# Fitting a helical minibinder to a Bacillaceae transglycosylase

The binder covered a long stretch of its target, a transglycosylase from Bacillaceae. That surface ran from a patch of strands, where nonpolar side chains sat beside aspartates, along a helix rich in lysines at one end and acidic toward the other. All structures and binding changes here were predicted by computation, not measured.

Target sequence: MTEFKCEVCATELSTELIQTEKKYDIDVAYVDCPECDNRFNMMFDNKDTIRIKNKIKKVKEIEHYLQLQLYREMLLVEDEYYRQTYNDLPVEEKELIGEYQSDIDKQKLKEYNRAIKDKRYDFKDLLRLM

Starting binder, 87 residues: GLSEEEIRERIEEFLSELKALAEEAAEIKEQIRETRALLAAAMEAGRNFAAWRHYRELQFLVMEYDHTAFSYIAVLWDYVEFLYENR

The predicted pose of the binder on its target:
Amino acid sequence: MTEFKCEVCATELSTELIQTEKKYDIDVAYVDCPECDNRFNMMFDNKDTIRIKNKIKKVKEIEHYLQLQLYREMLLVEDEYYRQTYNDLPVEEKELIGEYQSDIDKQKLKEYNRAIKDKRYDFKDLLRLM
Amino acid sequence: GLSEEEIRERIEEFLSELKALAEEAAEIKEQIRETRALLAAAMEAGRNFAAWRHYRELQFLVMEYDHTAFSYIAVLWDYVEFLYENR
């Protein structure tokens, strides 16, 4: 998260100062520096940029959902490998060790499961973005 | 439309969320710095399993930072669009 500074006087500027105007059929978000009164245009928008921004938001949400699914599956696959490695041990070693002890980070798995449950994407929606 | 009070309340909600996301990103960035230091220490000590676990944690933290940073941008876009519609 970038704070921004006035290019003239280096005063820190905050998002509270953002104002808007419509000029030439273009929406402009800008800040007037409270110290030196210079104007800085931050964003220029029309219907096309707003539509593209909305598509970008959807793509980013889907990307994050897939990343969470990937990390969840990687934890489960790692655990399966070690579980089968334990299953292959001689009985004598199993008796010494006891039951298989999963090294899965259960807190992280719970976090992934919760986040995945909250984000249910239809892959048909993803295809429409293309 | 929205009343002037409803607009003011919505603006405060946007500003509050932007602040919260900026704080969350800073916290994740600090965790990244700490995890990089742990990774470097594990590598210097020849502790290969510890290094690998720190690297895996680092990958997750970078993903979460990227998501939080974009969430800030997305909220900023929504805030600015709200201002466009209610000027």
């Amino acid at each position: 998260m970038t704070e921004f500074k006035c290019e003239v006087c280096a005063t820190e500027l905050s998002t509270e100062l953002i104002q808007t105007e419509k000029k030439y059929d273009i929406d402009v978000a800008y800040v007037d520096c409270p110290e030196c009164d210079n104007r800085f245009n931050m964003m220029f928008d029309n219907k096309d940029t707003i539509r593209i921004k909305n598509k970008i938001k959807k793509v980013k949400e889907i990307e994050h959902y897939l990343q969470l699914q990937l990390y969840r599956e990687m934890l489960l696959v790692e655990d399966e490998y070690y579980r089968q490695t334990y299953n292959d041990l001689p009985v004598e070693e199993k008796e010494l060790i006891g039951e298989y002890q999963s090294d899965i980070d259960k807190q992280k798995l719970k976090e992934y499961n919760r986040a995945i449950k909250d984000k249910r994407y239809d892959f048909k929606d993803l295809l429409r973005l293309m | 439309g929205l009343s002037e009070e409803e607009i003011r309340e919505r603006i405060e909600e946007f500003l509050s969320e932007l602040k919260a996301l900026a704080e969350e990103a800073a916290e994740i960035k600090e965790q990244i710095r700490e995890t990089r230091a742990l990774l470097a220490a594990a590598m210097e000590a020849g502790r290969n399993f510890a290094a690998w676990r720190h690297y895996r944690e680092l990958q997750f933290l970078v993903m979460e930072y990227d998501h939080t940073a974009f969430s800030y941008i997305a909220v900023l876009w929504d805030y600015v669009e709200f201002l466009y519609e209610n000027r």

The binder's second helix made most of the starting contacts, from R56 to Y84, while its first helix touched the target's M1, T15 and E16. Each candidate was compared with the baseline, meaning the best design up to that point. Substitutions always refer to the binder.

## 1. W52R + V75A

Neither W52 nor V75, both on the second helix, had a lasting contact with the target. The variant was predicted to bind more tightly than the starting design and became the baseline.

R52 formed salt bridges with target E78 and D103 and a hydrogen bond to target Y82, while A75 made no contact. A positive charge beside an acidic patch was the likeliest explanation, although the substitutions were not tested separately.

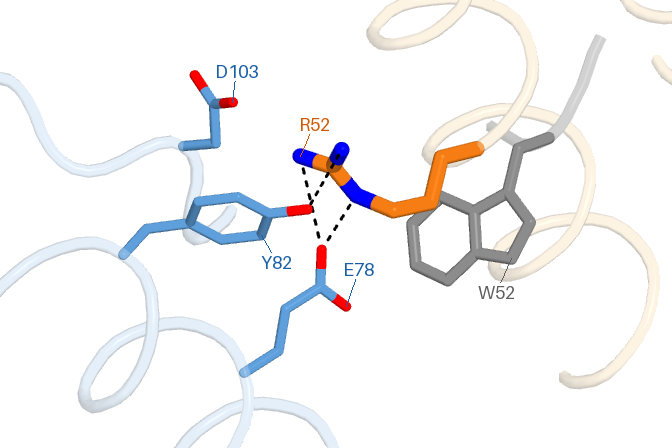
W52R beside target E78, Y82 and D103, with the old side chain in gray, the new one in orange and target residues in blue. Dashes in these pictures mark polar contacts in a single prediction; the text goes by what most predictions agree on, which may be fewer bonds.

## 2. E64I + S71N

Midway along the second helix, E64 hydrogen-bonded to target H64, and S71 had no steady partner. The model suggested that these substitutions would leave binding about the same, so the baseline stayed.

I64 found no partner, and N71 only grazed target H64. Binder R56 and F60 gained contacts with target Y71, perhaps offsetting those lost with target H64, D103 and Y112.

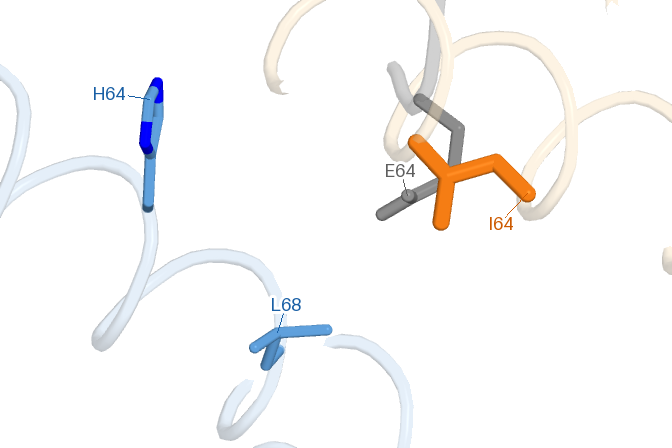
E64I with target H64 and L68.

## 3. Y65K + D66R + H67Y + Y84R

Y84 lay across target T20, D27, V28 and A29 and hydrogen-bonded to target D45. H67 rested on target H64, D66 brushed target K60, and Y65 had no regular contact. Predicted affinity went down.

R84 formed a salt bridge with target D45 but lost target V28 and A29. Y67 added a hydrogen bond to target K119, while K65 and R66 engaged nothing. The new polar contacts may not have repaid the loss of aromatic packing on the strands.

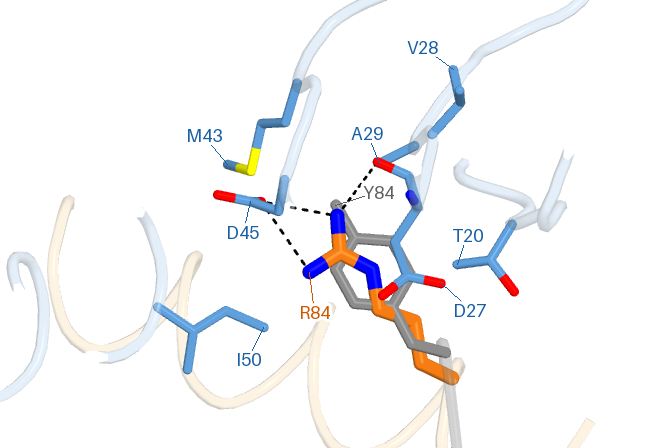
Y84R among target T20, D27, V28, A29 and D45.

## 4. Q31E + E64I

Q31, on the first helix, had no stable contact, and E64 held its hydrogen bond to target H64. This variant was predicted to bind about as tightly as the baseline and was not kept.

E31 remained free, and I64 only skimmed target H64. Binder F60 exchanged target K108 and Y112 for target Y71, plausibly an even trade.

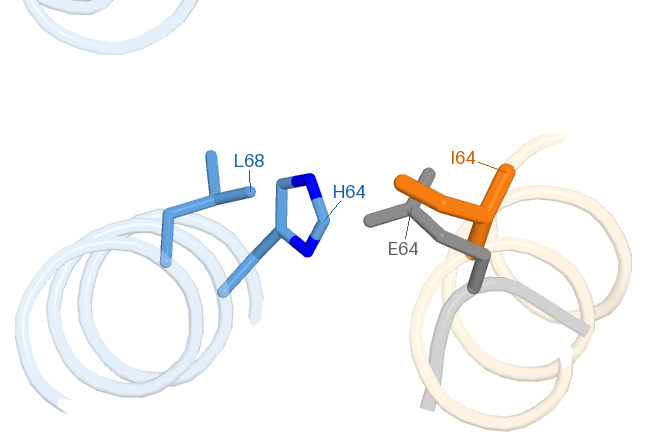
E64I near target H64 and L68.

## 5. E23M + F60N + M63F + A74V

F60 sat against target K108 and Y112, M63 against target Q67 and Y71, and A74 against target K57. E23 had no partner. With these substitutions, binding was expected to suffer.

N60 hydrogen-bonded to target Y112, F63 kept only target Y71, V74 stayed on target K57, and M23 made no contact. The salt bridge to target K108 passed from binder E57 to E64. Reduced nonpolar packing at positions 60 and 63 was a reasonable, unproven cause.

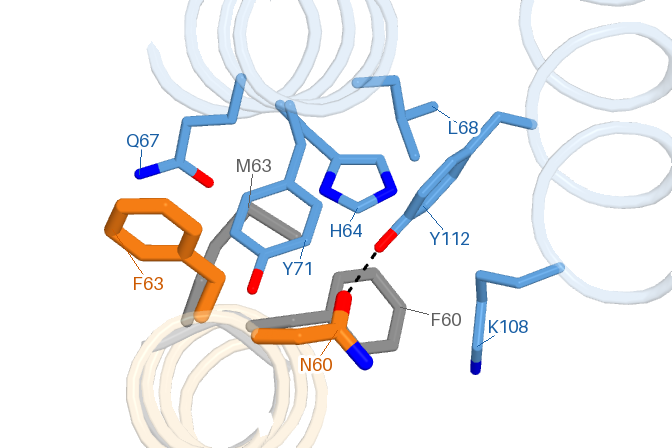
M63F and F60N with target Q67, Y71, K108 and Y112.

## 6. A26E + E57A + E64I + S71N

E57 formed a salt bridge with target K108 and E64 a hydrogen bond with target H64, whereas A26 and S71 had no steady contacts. Computed affinity rose, and all four substitutions joined the baseline.

I64 now packed against target F123, as did binder E24 and E27 from the first helix, and E27 also paired with target K124. A57 lightly touched target Y71 and L127, N71 grazed target H64, and E26 touched nothing.

E64I + S71N had been neutral in candidate 2, so the gain apparently required A26E, E57A or both. One reading is that giving up the bridge to target K108 let both binder helices settle around the target's F123.

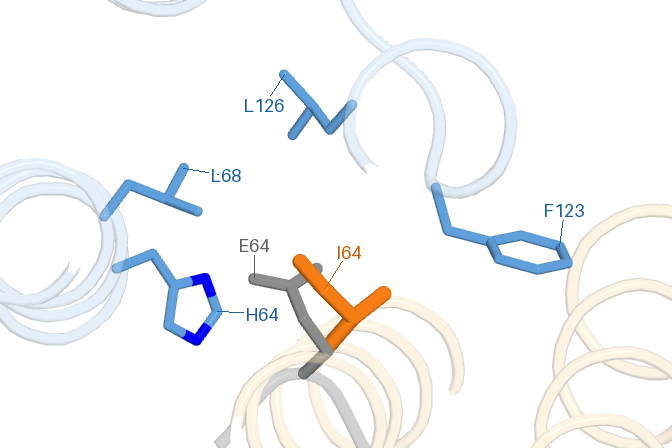
E64I with target H64, L68, F123 and L126.

## 7. L18I + Y65N

L18, on the first helix, made only glancing contact with target T15, as did Y65 with target M1. The variant was predicted to bind less tightly than the new baseline.

I18 still brushed target T15, and N65 lost touch. Farther away, binder E27 and L61 came off target F123. The small local changes explained little, so the effect may have been indirect, through the seating of the helices.

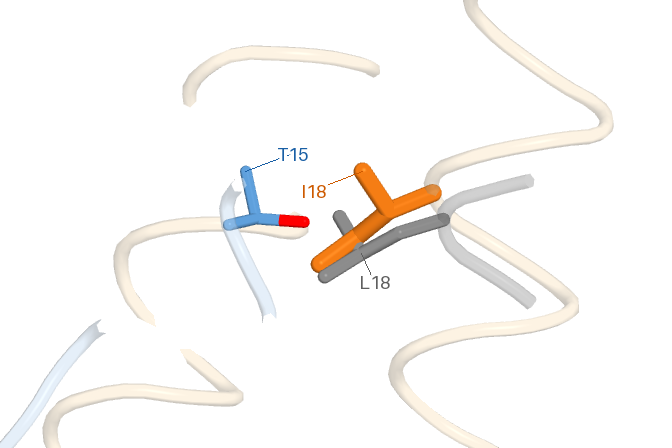
L18I beside target T15.

## 8. M63Y + L83N

M63 lay against target Q67 and L68, and L83 covered target I18 and T20. According to the model, making both changes would probably compromise binding.

Y63 hydrogen-bonded to target H64 but left target L68, while N83 replaced its packing with a backbone hydrogen bond to target T20. Binder E27 and L61 again lost target F123. Hydrogen bonds seemed a poor exchange for nonpolar contact here.

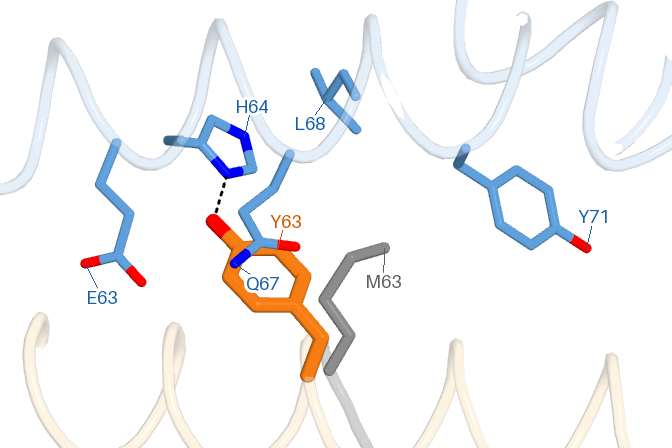
M63Y with target H64, Q67 and L68.

## 9. I64V + R87P

I64 rested on target F123. The terminal R87 lay along target E21 and K22 and formed a salt bridge with target D27. Predicted affinity was essentially flat, and the baseline was retained.

V64 still reached target F123, whereas P87 made no lasting contact. A smaller branched side chain appeared sufficient at 64, and the terminal salt bridge looked dispensable, as exposed ion pairs often are.

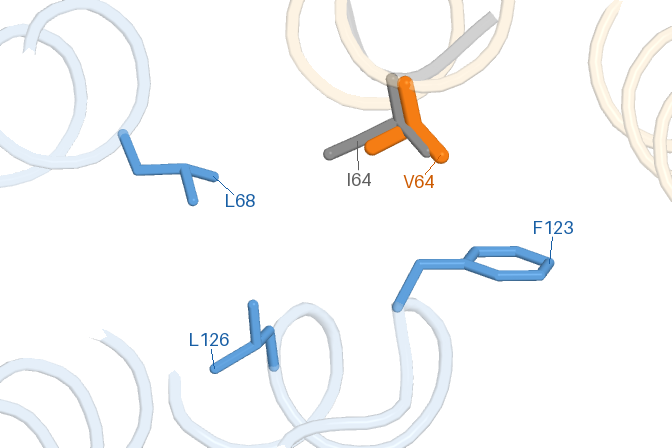
I64V with target L68, F123 and L126.

## 10. L18Y + A69E

L18 and A69 sat at the margin, just reaching target T15 and M1 respectively. The modelled variant bound less tightly than the baseline.

Y18 packed more fully on target T15, and E69 had no steady partner. These contacts did not account for the decline, though a bulky ring or a new charge might have fitted poorly between the binder's helices.

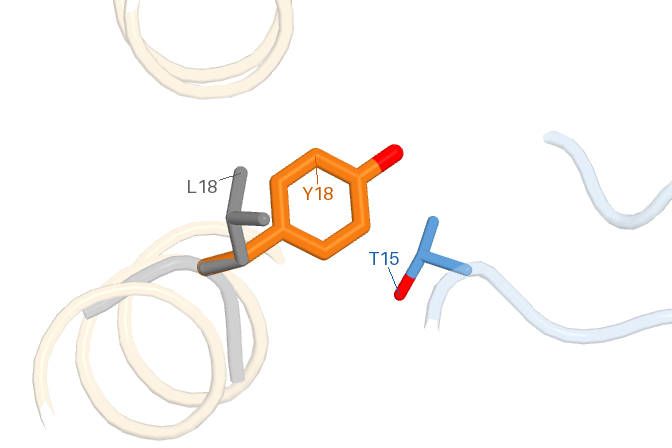
L18Y next to target T15.

## 11. E27D + M63R + I64K + Y72M

E27 and I64 both contacted target F123, with E27 also bridging to target K124. M63 lay on target Q67 and L68, and Y72 on target M1. Together, the substitutions were expected to weaken binding.

D27 and K64 lost their contacts, R63 shifted to target Y71, and M72 scarcely reached target M1. Binder E24 and I28 also left target F123. Probably the shorter acid lacked reach and lysine suited the nonpolar patch poorly, but neither effect was isolated.

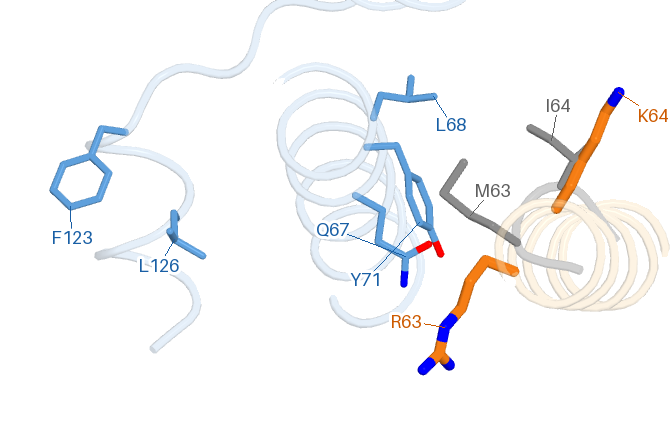
M63R and I64K with target Q67, L68, Y71 and F123.

## 12. E24Q + F70M + L76M + L83E

F70 nestled among target I56, K57, K60 and H64. E24 touched target F123, L76 target M43, and L83 target I18 and T20. Computed affinity fell steeply.

The complex could not be modelled reliably, so there were no new contacts to interpret. Removing an aromatic ring while putting a charge on a nonpolar contact may have loosened two parts of the interface at once.

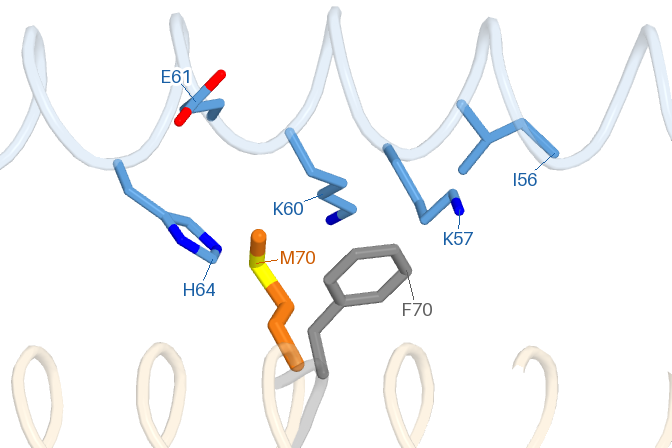
F70M, overlaid on the baseline's pose, with target I56, K57, K60 and H64.

## 13. F60W + Y65G + W77V + L83H

F60 was surrounded by target Y71, Y112, L126, L127 and M130, and W77 by target M43, K53, I56 and K57. L83 covered target I18 and T20, while Y65 brushed target M1. The variant was predicted to bind far less tightly.

Its placement on the target was uncertain, leaving only general chemistry as a guide. Valine cannot fill a tryptophan's space, tryptophan may crowd a phenylalanine's site, and glycine tends to destabilize helices.

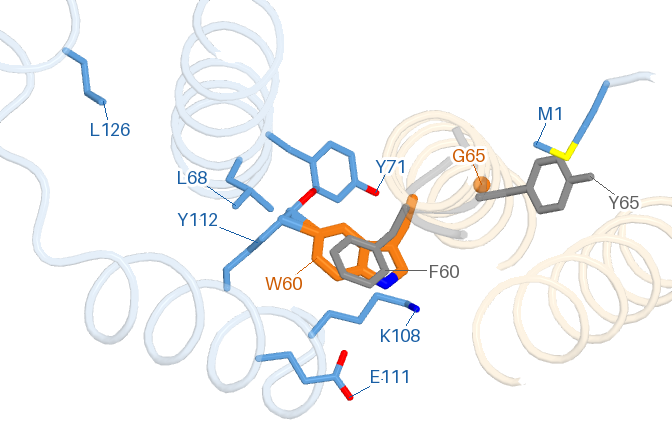
F60W and Y65G with target M1, Y71, Y112 and L126.

## 14. L18E + L21A + H67Y + R87Y

H67 packed against target H64 and L68 and hydrogen-bonded to target Q67. R87 met target E21, K22 and D27, while L18 and L21 grazed target T15 and M1 respectively. The prediction was that these changes would severely impair binding.

No trustworthy arrangement of the complex emerged. Since replacing R87 had been tolerated in candidate 9, suspicion fell more on H67Y or on losing two leucines that may have supported the binder's fold.

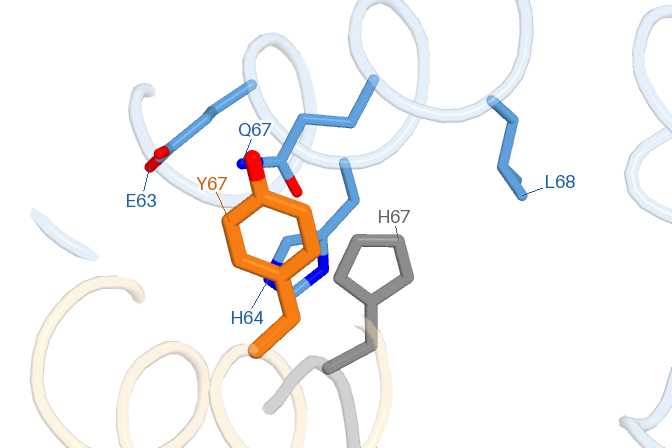
H67Y, superimposed on the baseline's pose, with target H64, Q67 and L68.

## 15. E24M + V80K

E24 lay against target F123, and V80 sat on target I18, A29 and M43. Predicted affinity dropped sharply.

K80 gained a salt bridge with target D45, but binder Y84 lost its hydrogen bond to that residue and its packing on target V28 and A29. Binder E81 ended up near the like charges of target D27 and D45, and M24 hardly touched target F123. The lysine's new ion pair probably came at the expense of its neighbours.

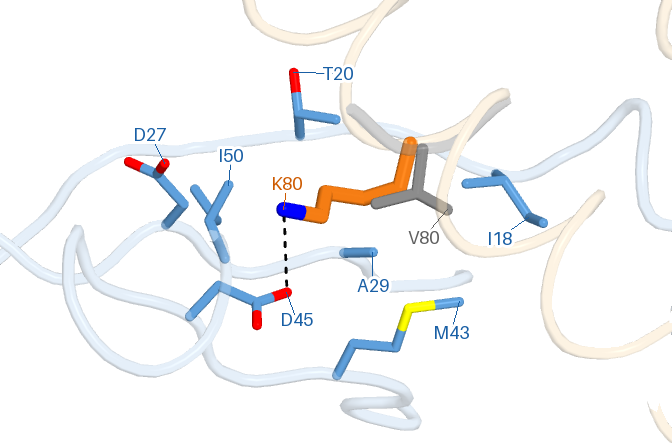
V80K with target I18, A29, M43 and D45.

## 16. I28M + I64S + F70V + D78G

I28 and I64 both contacted target F123, F70 spanned target I56, K57, K60 and H64, and D78 paired with target K57. This variant was predicted to bind much more weakly than the baseline.

M28, S64 and G78 had no steady contacts, and V70 reached only target K60. Binder E24 and E27 also lost their hold on the target. Thinning the packing at two sites while removing salt bridges likely explained the size of the loss.

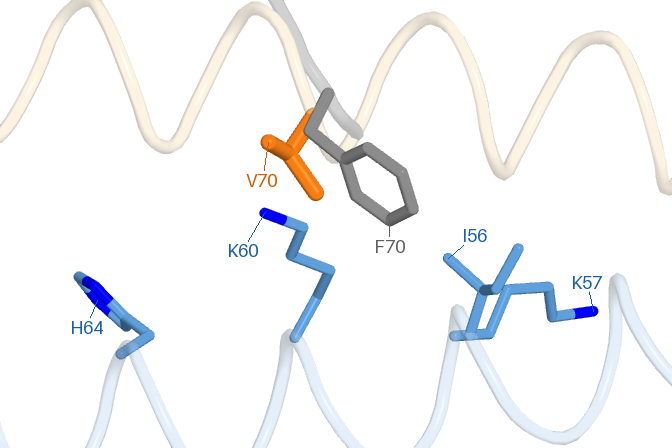
F70V with target I56, K57, K60 and H64.

## The resulting design

Candidate 6 was the best overall, with predicted binding far better than the starting design's. It carried A26E + W52R + E57A + E64I + S71N + V75A.

Final sequence: GLSEEEIRERIEEFLSELKALAEEAEEIKEQIRETRALLAAAMEAGRNFAARRHYRALQFLVMIYDHTAFNYIAALWDYVEFLYENR

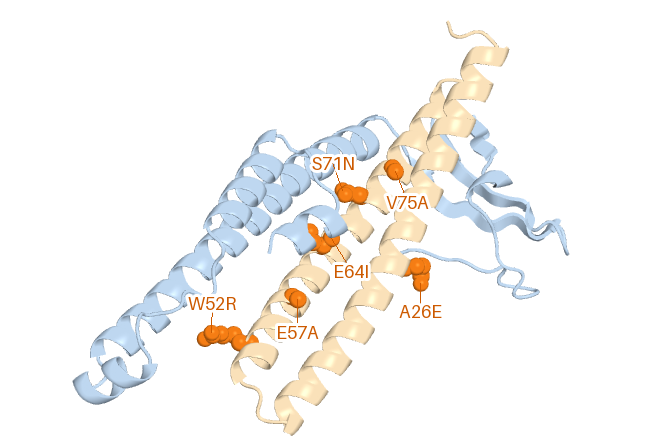
The final complex, with the target in pale blue, the binder in pale orange and side chains that differ from the start as orange spheres.

## What this target wants from a binder

The predictions favored a largely nonpolar stripe along the binder's second helix: aromatic F60, F70, W77 and Y84, supported by M63, H67, L76, V80 and L83. They also favored isoleucine or valine at binder position 64, covering target F123 together with binder E24, E27, I28, Q31 and L61. Charges were favored where they met their opposites, with binder R52 and R56 at target E78 and D103, binder D78 at target K57, and binder E27 at target K124. Position 87 appeared more forgiving.

The predictions disfavored candidates that put polar or charged residues at binder positions 63, 80 or 83, replaced the aromatic anchors, or pulled away from target F123. Changes to the binder's L18 and Y65 also accompanied losses despite their slight contacts. Because substitutions always came in groups, these preferences remain inferences, but a new hydrogen bond or salt bridge repeatedly failed to rescue predicted binding when packing was lost.